The starting design is an 82-residue minibinder that lays a strand, nearby loops and a helix against its target, an elongation factor G-binding protein C-terminal treble-clef zinc-finger domain-containing protein from Microbacteriaceae. All structures and binding changes here are computed, and none has been checked by experiment.

Target sequence: MRELSEIDIRTSFMNCSKGEAFRIMVPVGLEHLDWERRDYLGWQDPKAPQRAYLVTWRGDEPVGIVLRRADPVASRARFQMCSLCQTPQPADSVALFVAPRSGDAGRNGNTIGTYLCVGLNCSAHVRVEPPVSEIQPDPSAVVASKIEGLLNRLDGFLAKVDSV

Starting design: QVSFEETVREFAREEGYTAEQTGPNQVTVRRGDETFKVVSRAATREEIDLFIMANPSGGASPELVREFFVRLKEEFRRRLAQ

Folding the sequences together gives this model.
Amino acid sequence: MRELSEIDIRTSFMNCSKGEAFRIMVPVGLEHLDWERRDYLGWQDPKAPQRAYLVTWRGDEPVGIVLRRADPVASRARFQMCSLCQTPQPADSVALFVAPRSGDAGRNGNTIGTYLCVGLNCSAHVRVEPPVSEIQPDPSAVVASKIEGLLNRLDGFLAKVDSV
Amino acid sequence: QVSFEETVREFAREEGYTAEQTGPNQVTVRRGDETFKVVSRAATREEIDLFIMANPSGGASPELVREFFVRLKEEFRRRLAQ
């Protein structure tokens, strides 16, 4: 993805107040991140570990959301799947994240939830090359397809947060 | 396999900092009034993905924190090449 500046991030959020966006702790050294290997910037709030942020580009506009990690529900499942990257993972590596909807719906407590990688590292998971085989001789084509799927599902989720 | 928490703690200590794990993917690094957080997952065999979160009022210079970040990424690359 194209690099995000601190100003791009702070002006991107569609589901919190301008004052709240101004107070968000943003990563230091944004210019040193590997933007070519990212499809979104996601991080957990260092003061509030259940609060998280996700920012990307929709066309030429930065679009960001505030997320809350829901409390874990007791489960016997050994694996869970992130809804964005569709990568199976150990069950404790995926959590329910909830976003307030934009505008009046969010102010009235309306939310959209999805299962996400706890590390907010979907871009890494989709870039793991599968083993070469007779059935799957081109690992780079598989990675490209997974990246496209991630981008499409991310855009769809952001549209749900922004819908009135 | 490279441990995120172990690598950050060892590197920070070699640089004259103290380091404490303060969350699943978070290490707090301190030296005097300087404090900042190294956040995110440990590098895999092929990937280094970490952030540094600094409180602007926390006494740590942004330039020094950026230098620490660059050198920490280099340390992860070196360990992954082993």

The binder's F51 and M53 cover a largely hydrophobic patch around target P27 and W43, while I52 pairs its backbone with target V28. The binder's second helix runs along target V28 to L33, and its loop residues R41 and D49 add polar contacts.

## Candidate 1: D49W

Binder D49 forms a salt bridge with target R38. Does D49W improve complementarity at the interface?

Result: No, predicted binding worsens, and the starting design stays. The variant has no reliable pose, but losing the charge pair or fitting in a bulky ring may be the cost.

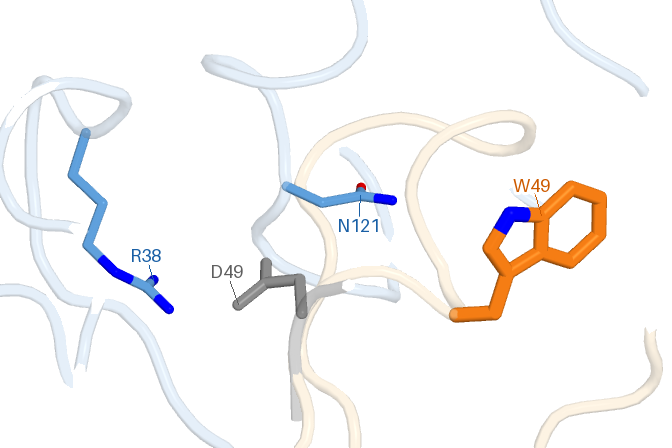
D49W overlaid on the earlier pose near target R38 and N121, with the old side chain gray, the new one orange and target residues blue. In every panel, a dashed line is a polar contact in that particular model; the text counts only contacts that most of the models share.

## Candidate 2: F51E and F69T

Binder loop residue F51 rests against target P27, L33, R38, L41 and W43, and helical F69 against G29, H32 and L33. Is the F51E/F69T variant a weaker or stronger partner?

Result: Far weaker, the prediction suggests, so it is dropped. Its placement is uncertain. Removing both rings plausibly strips away nonpolar packing, though neither mutation can be blamed alone.

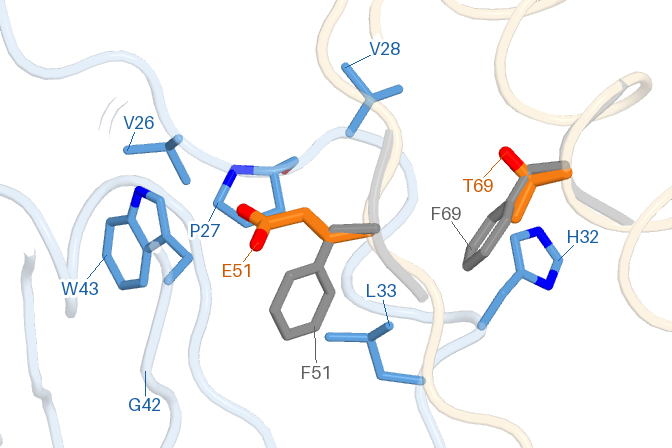
F51E and F69T overlaid on the earlier pose near target P27, H32, L33 and W43.

## Candidate 3: K37W and R66Y

K37, in the binder's third strand, touches target P46, and helical R66 pairs with target E31. Would K37W with R66Y count as affinity maturation?

Result: No, predicted affinity stays about flat, and neither is kept. W37 reaches target M25, P46 and K47, and Y66 meets H32. These gains may be offset by losing the salt bridge and packing at target V26, V28 and G29.

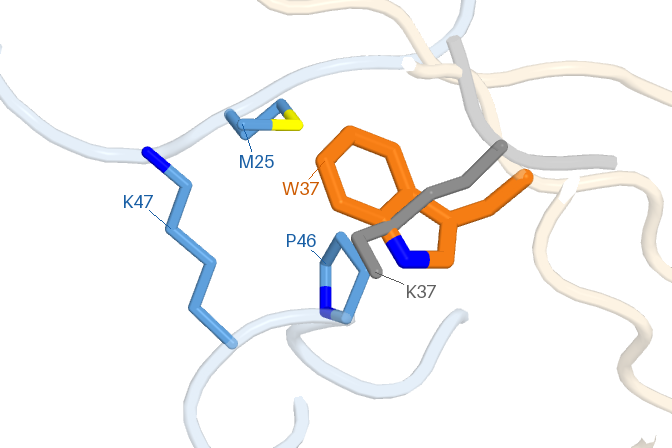
K37W beside target M25, P46 and K47.

## Candidate 4: R41K and F69N

Binder R41 hydrogen-bonds to the backbone of target G119, while F69 covers G29, H32 and L33. What happens to affinity when R41K and F69N are introduced?

Result: Predicted affinity falls sharply, and the pair is discarded. No dependable pose emerges. Lysine may not reproduce arginine's hydrogen bonding, and asparagine offers little of a ring's surface.

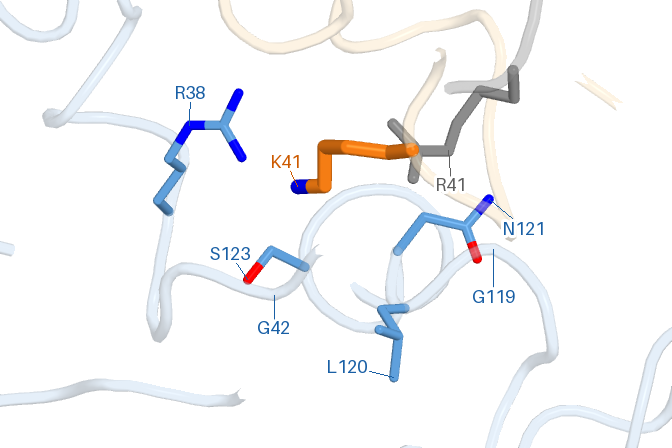
R41K overlaid on the earlier pose near target R38, G119 and N121.

## Candidate 5: D49W and M53L

Binder D49 pairs with target R38, and M53, in the fourth strand, nestles among M25, V26, P27, W43 and P46. Do D49W and M53L compromise binding relative to the best design so far?

Result: Yes, modelled binding suffers badly, so neither stays. The drop exceeds that of D49W alone, hinting that leucine adds a penalty, but there is no trustworthy pose to show why.

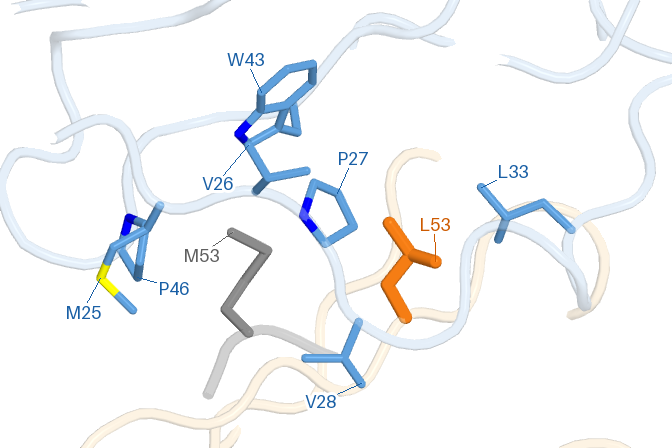
M53L overlaid on the earlier pose near target M25, P27, W43 and P46.

## Candidate 6: D49K and K73H

Binder D49 offsets the charge of target R38, and helical K73 hydrogen-bonds to the backbone of H32. Do D49K and K73H make the binder less effective?

Result: Yes, it is predicted to be far less effective and is set aside. The pose is unresolved, but K49 could repel target R38, and histidine may be too short to reach H32.

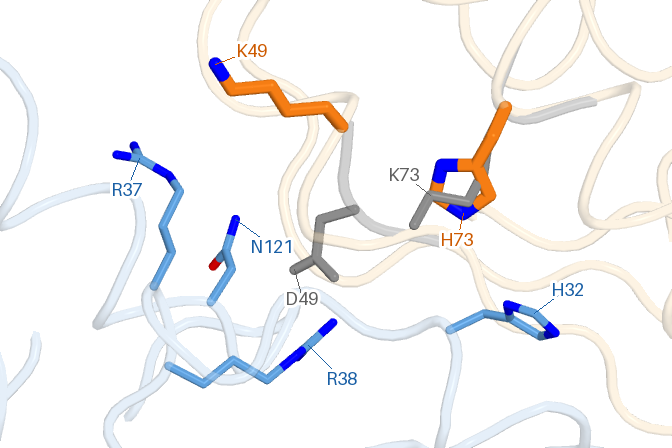
K73H and D49K overlaid on the earlier pose near target H32, R37 and R38.

## Candidate 7: A54L and F69Y

A54, in the binder's fourth strand, grazes target M25 and V28, while F69 contacts G29, H32 and L33. Do A54L and F69Y improve the fit?

Result: No, computed binding is essentially unchanged, and neither is adopted. L54 settles against target V28, but Y69 retains only H32, so gain and loss may cancel.

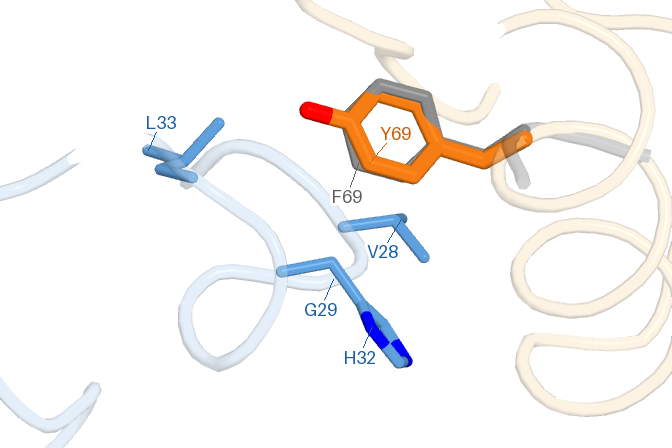
F69Y beside target V28, G29, H32 and L33.

## Candidate 8: M53I and P62V

Binder M53 lies in the patch around target P27 and W43, and helical P62 skims V28. Is the M53I/P62V variant a weaker or stronger partner?

Result: Apparently neither, by prediction, so the starting design remains. I53 keeps methionine's contacts except target V26, and V62 stays peripheral. The patch seems to tolerate isoleucine.

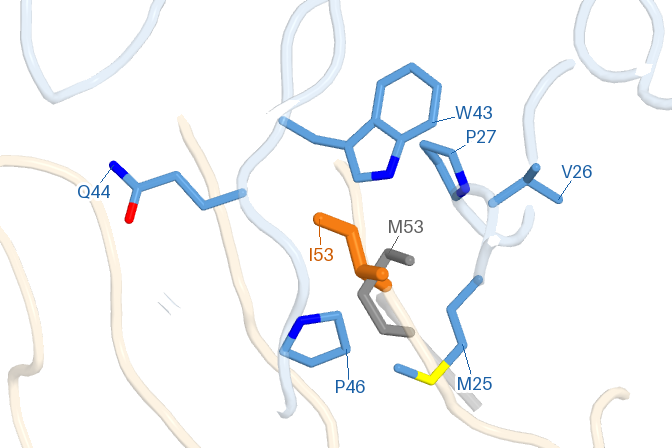
M53I beside target M25, P27, W43 and P46.

## Candidate 9: I52D and F69N

Binder I52 shares a backbone hydrogen bond with target V28, and F69 leans on G29, H32 and L33. Would I52D with F69N mature affinity?

Result: No, the pair erodes predicted affinity and is rejected. Without a credible pose the cause is uncertain, but small polar groups may suit this partly nonpolar stretch poorly.

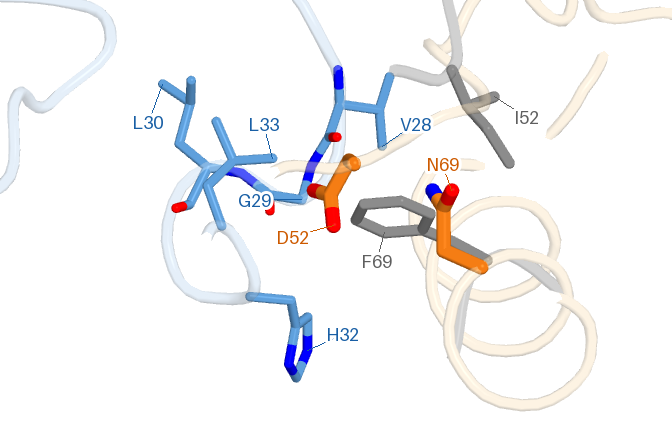
F69N and I52D overlaid on the earlier pose near target V28, G29, H32 and L33.

## Candidate 10: M53P and V70A

Binder M53 covers the target's P27 and W43 patch, and helical V70 touches H32. What happens to affinity with M53P and V70A?

Result: Computed affinity falls steeply, with no clear pose, and both are dropped. Proline lacks an amide hydrogen and may distort the strand, while alanine would offer target H32 less surface.

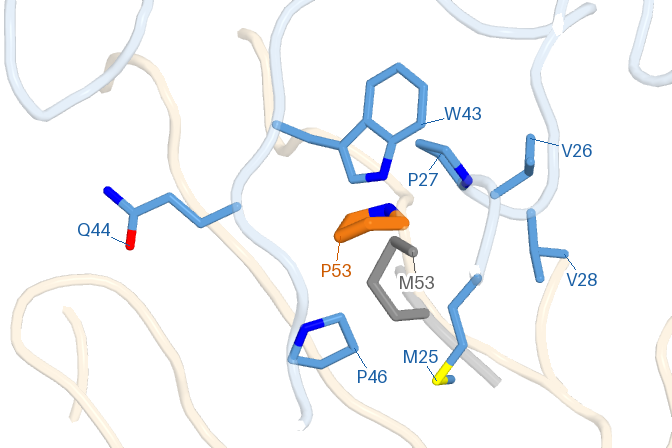
M53P overlaid on the earlier pose near target P27, V28, W43 and P46.

## Candidate 11: F51Q

Binder F51 sits among target P27, L33, R38, L41 and W43. Does F51Q compromise binding relative to the best design so far?

Result: No, it is a large predicted improvement and is carried forward. Q51 lies against target R38 and hydrogen-bonds to it and to the G42 backbone. Binder A43 also gains contact with target A124 and H125. The neutral amide may satisfy polar groups here while letting the loop settle differently.

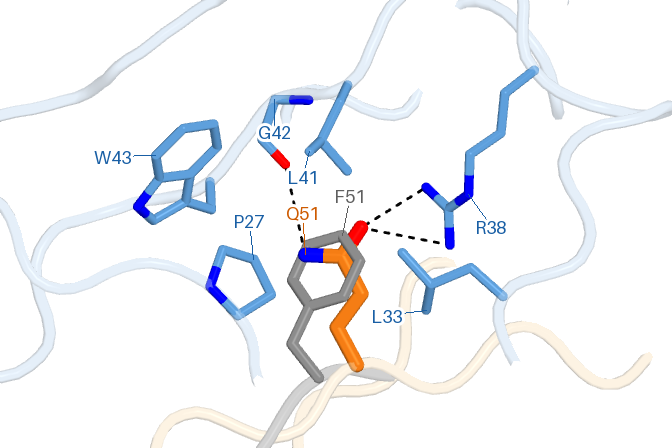
F51Q beside target P27, R38, G42 and W43.

## Candidate 12: R41Q and N55F

Binder R41 now hydrogen-bonds to target G42, G119, L120 and N121, but lies near the like-charged R38. N55, in the fourth strand, touches target M25 and hydrogen-bonds to K47. Do R41Q and N55F render the binder less effective?

Result: No, it is predicted to be more effective, and both are kept. Q41 preserves arginine's hydrogen bonds and adds one to target R38, while F55 covers V26, P27, W43 and P46. Backbone pairing with target V28 moves from binder I52 to A54, and binder P56 and R66 also meet V28. The binder's D49 salt bridge and Q51 bond to G42 disappear. Reduced repulsion and aromatic packing may both contribute.

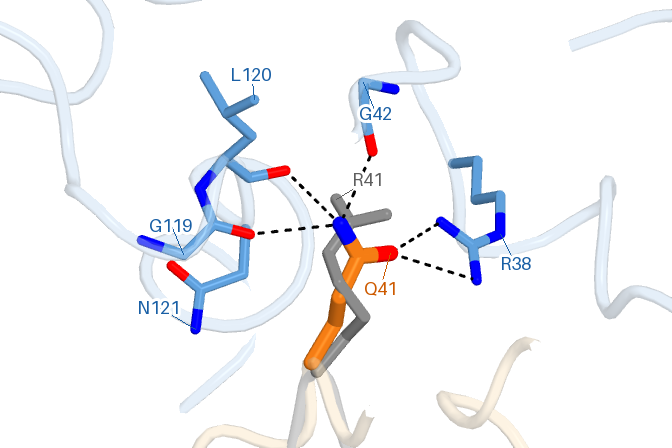
R41Q beside target R38, G42, G119, L120 and N121.

## Candidate 13: Q51F and S57L

Binder Q51 now only brushes target R37 and R38, and S57, in the fourth strand, hardly reaches K47. Do Q51F and S57L improve complementarity?

Result: Yes, predicted binding improves greatly, making this the best design so far. F51 rests on target R37, R38 and A124, a different setting from its original one. L57 lies against target P46 and K47, and its backbone hydrogen-bonds to K47. Binder L50 also engages target R37 and R38, and K73 forms a salt bridge with D34. Both larger side chains probably fill space in the shifted interface, though their contributions cannot be separated.

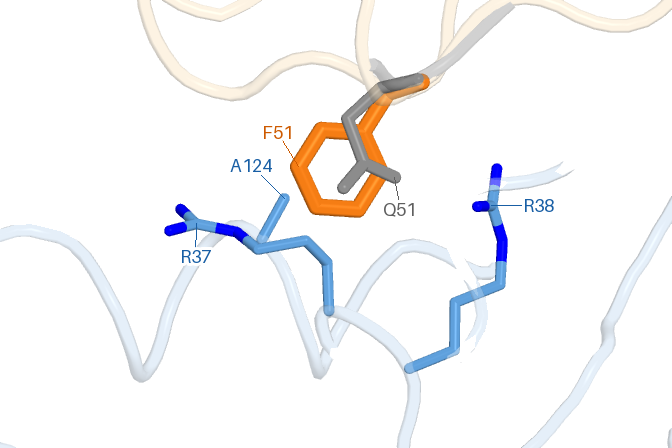
Q51F beside target R37, R38 and A124.

## Candidate 14: T44S and F55R

Binder loop residue T44 grazes target V128, and F55 covers V26, P27, W43 and P46. Is the T44S/F55R variant a weaker or stronger partner?

Result: Weaker, it appears from the prediction, so it is not kept. S44 makes no lasting contact. R55 loses target V26 but hydrogen-bonds to the Q44 backbone, and binder F69 gains H32. These additions may not repay placing a charge on a hydrophobic patch.

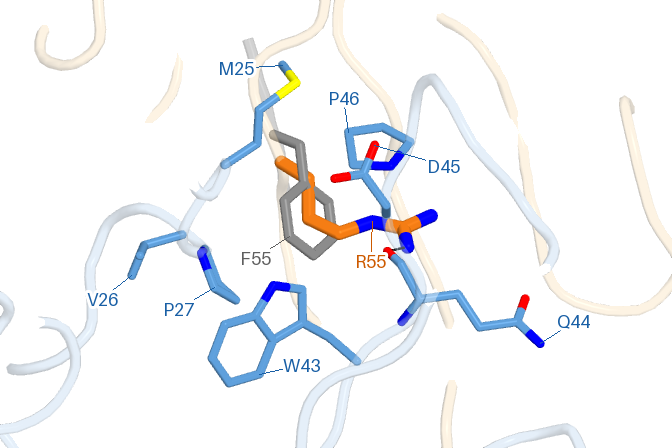
F55R beside target P27, W43, Q44 and P46.

## Candidate 15: A42T

Binder loop residue A42 lies at the fringe of target N121 and A124. Would A42T be an affinity-maturing change?

Result: No, expected affinity stays roughly flat, and alanine remains. T42 is just as marginal, which may explain the tie, although binder F51 loses contact with target R38.

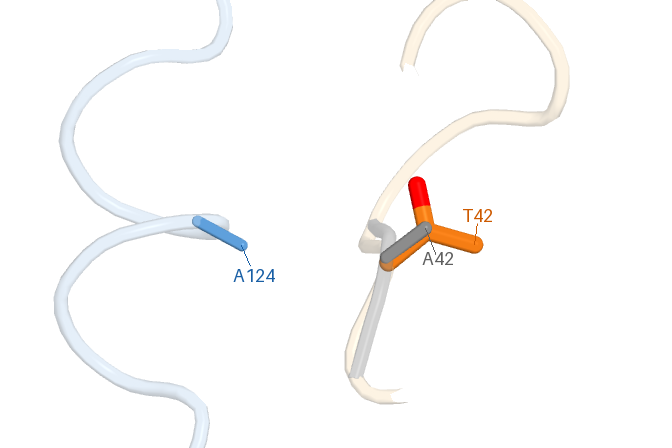
A42T beside target A124.

## Candidate 16: Q41H and M53V

Binder Q41 hydrogen-bonds to target G42, G119, L120 and N121, and M53 now touches P27 and W43. What happens to affinity with Q41H and M53V?

Result: Predicted affinity holds about steady, and neither is adopted. H41 meets target W43 but keeps only the hydrogen bond from its own backbone to N121, while V53 retains just P27. The contacts do not explain why these losses cost so little.

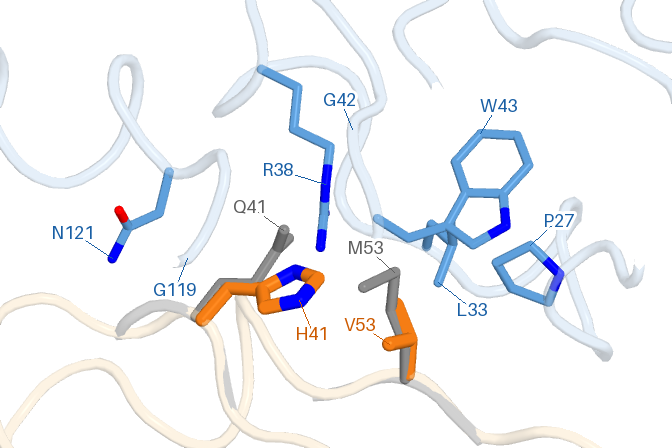
Q41H and M53V beside target P27, W43, G119 and N121.

## Candidate 17: L57N

Binder L57 rests on target P46 and K47, with a backbone hydrogen bond to K47. Does L57N compromise binding relative to the best design so far?

Result: Yes, modelled binding weakens, so leucine stays. N57 scarcely reaches target K47. This single mutation suggests that nonpolar bulk helps hold this part of the strand against the target.

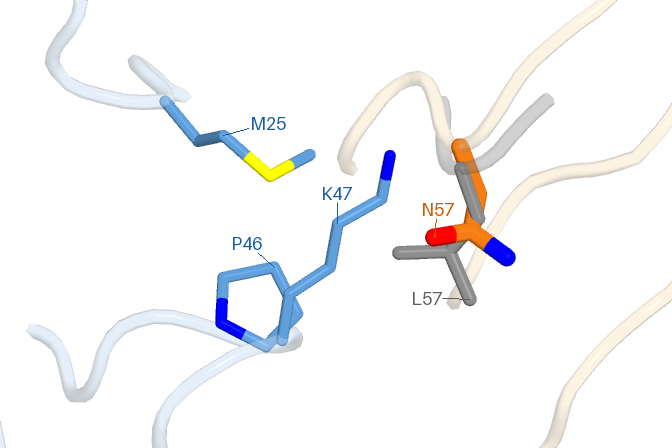
L57N beside target M25, P46 and K47.

## Candidate 18: Q41Y and L50F

Binder Q41 hydrogen-bonds to target G42, G119, L120 and N121. Loop residue L50 touches target D34 and R37 and bonds through its backbone to R38. Do Q41Y and L50F make the binder less effective?

Result: Yes, far less effective by prediction, and both are dropped. F50 keeps leucine's contacts. Y41 retains the N121 bond but trades the others for one to the target's Q44 backbone and packing against W43 and G119. Binder K37 loses target P46, while K73 gains a bond to H32. Since H41 sheds the same bonds without a net penalty, the bulk of the new rings may matter more.

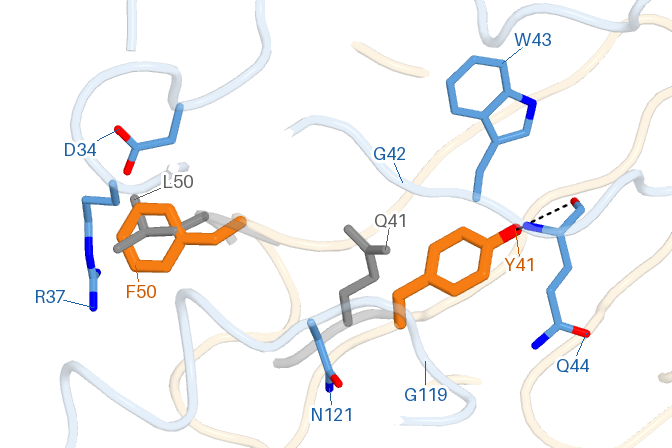
Q41Y and L50F beside target D34, R37, W43, Q44 and G119.

## The resulting design

Candidate 13 is the overall best, with far stronger predicted binding than the start and a reliably modelled interface. It carries R41Q, N55F and S57L, with position 51 returned to phenylalanine.

Final design: QVSFEETVREFAREEGYTAEQTGPNQVTVRRGDETFKVVSQAATREEIDLFIMAFPLGGASPELVREFFVRLKEEFRRRLAQ

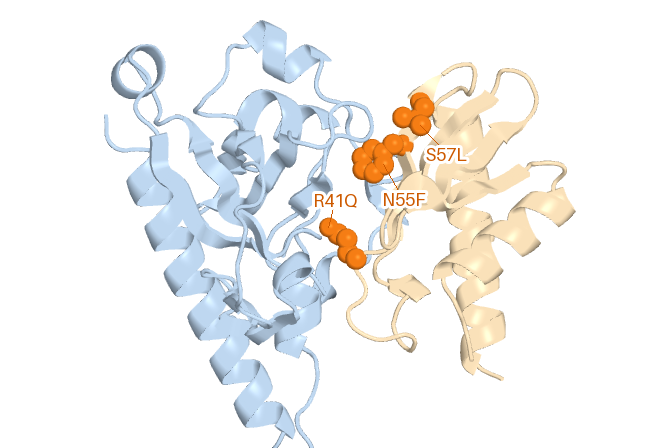
The final complex, with the target pale blue, the binder pale orange and side chains that differ from the start as orange spheres.

## What this target wants

The predictions favor a binder strand that pairs its backbone with target V28 and lays hydrophobic side chains across P27, W43 and P46. An aromatic ring at binder position 55 and leucine at 57 suit this surface, while 53 accepts some other aliphatic residues. Neutral glutamine at 41 reaches target backbone groups without placing a positive charge beside R38. Position 51 depends on its surroundings: glutamine is favored in the starting design, yet phenylalanine fits once the strand shifts. Binder L50 adds packing, and E47, R66 and K73 pair with target R37, E31 and D34, respectively.

The predictions disfavor asparagine at binder position 57 and, in the starting design, tryptophan at 49. Paired mutations argue more tentatively against proline at 53, a charge at 51, 52 or 55, lysine at 49, small polar residues at 69, and large rings at 41 and 50 together.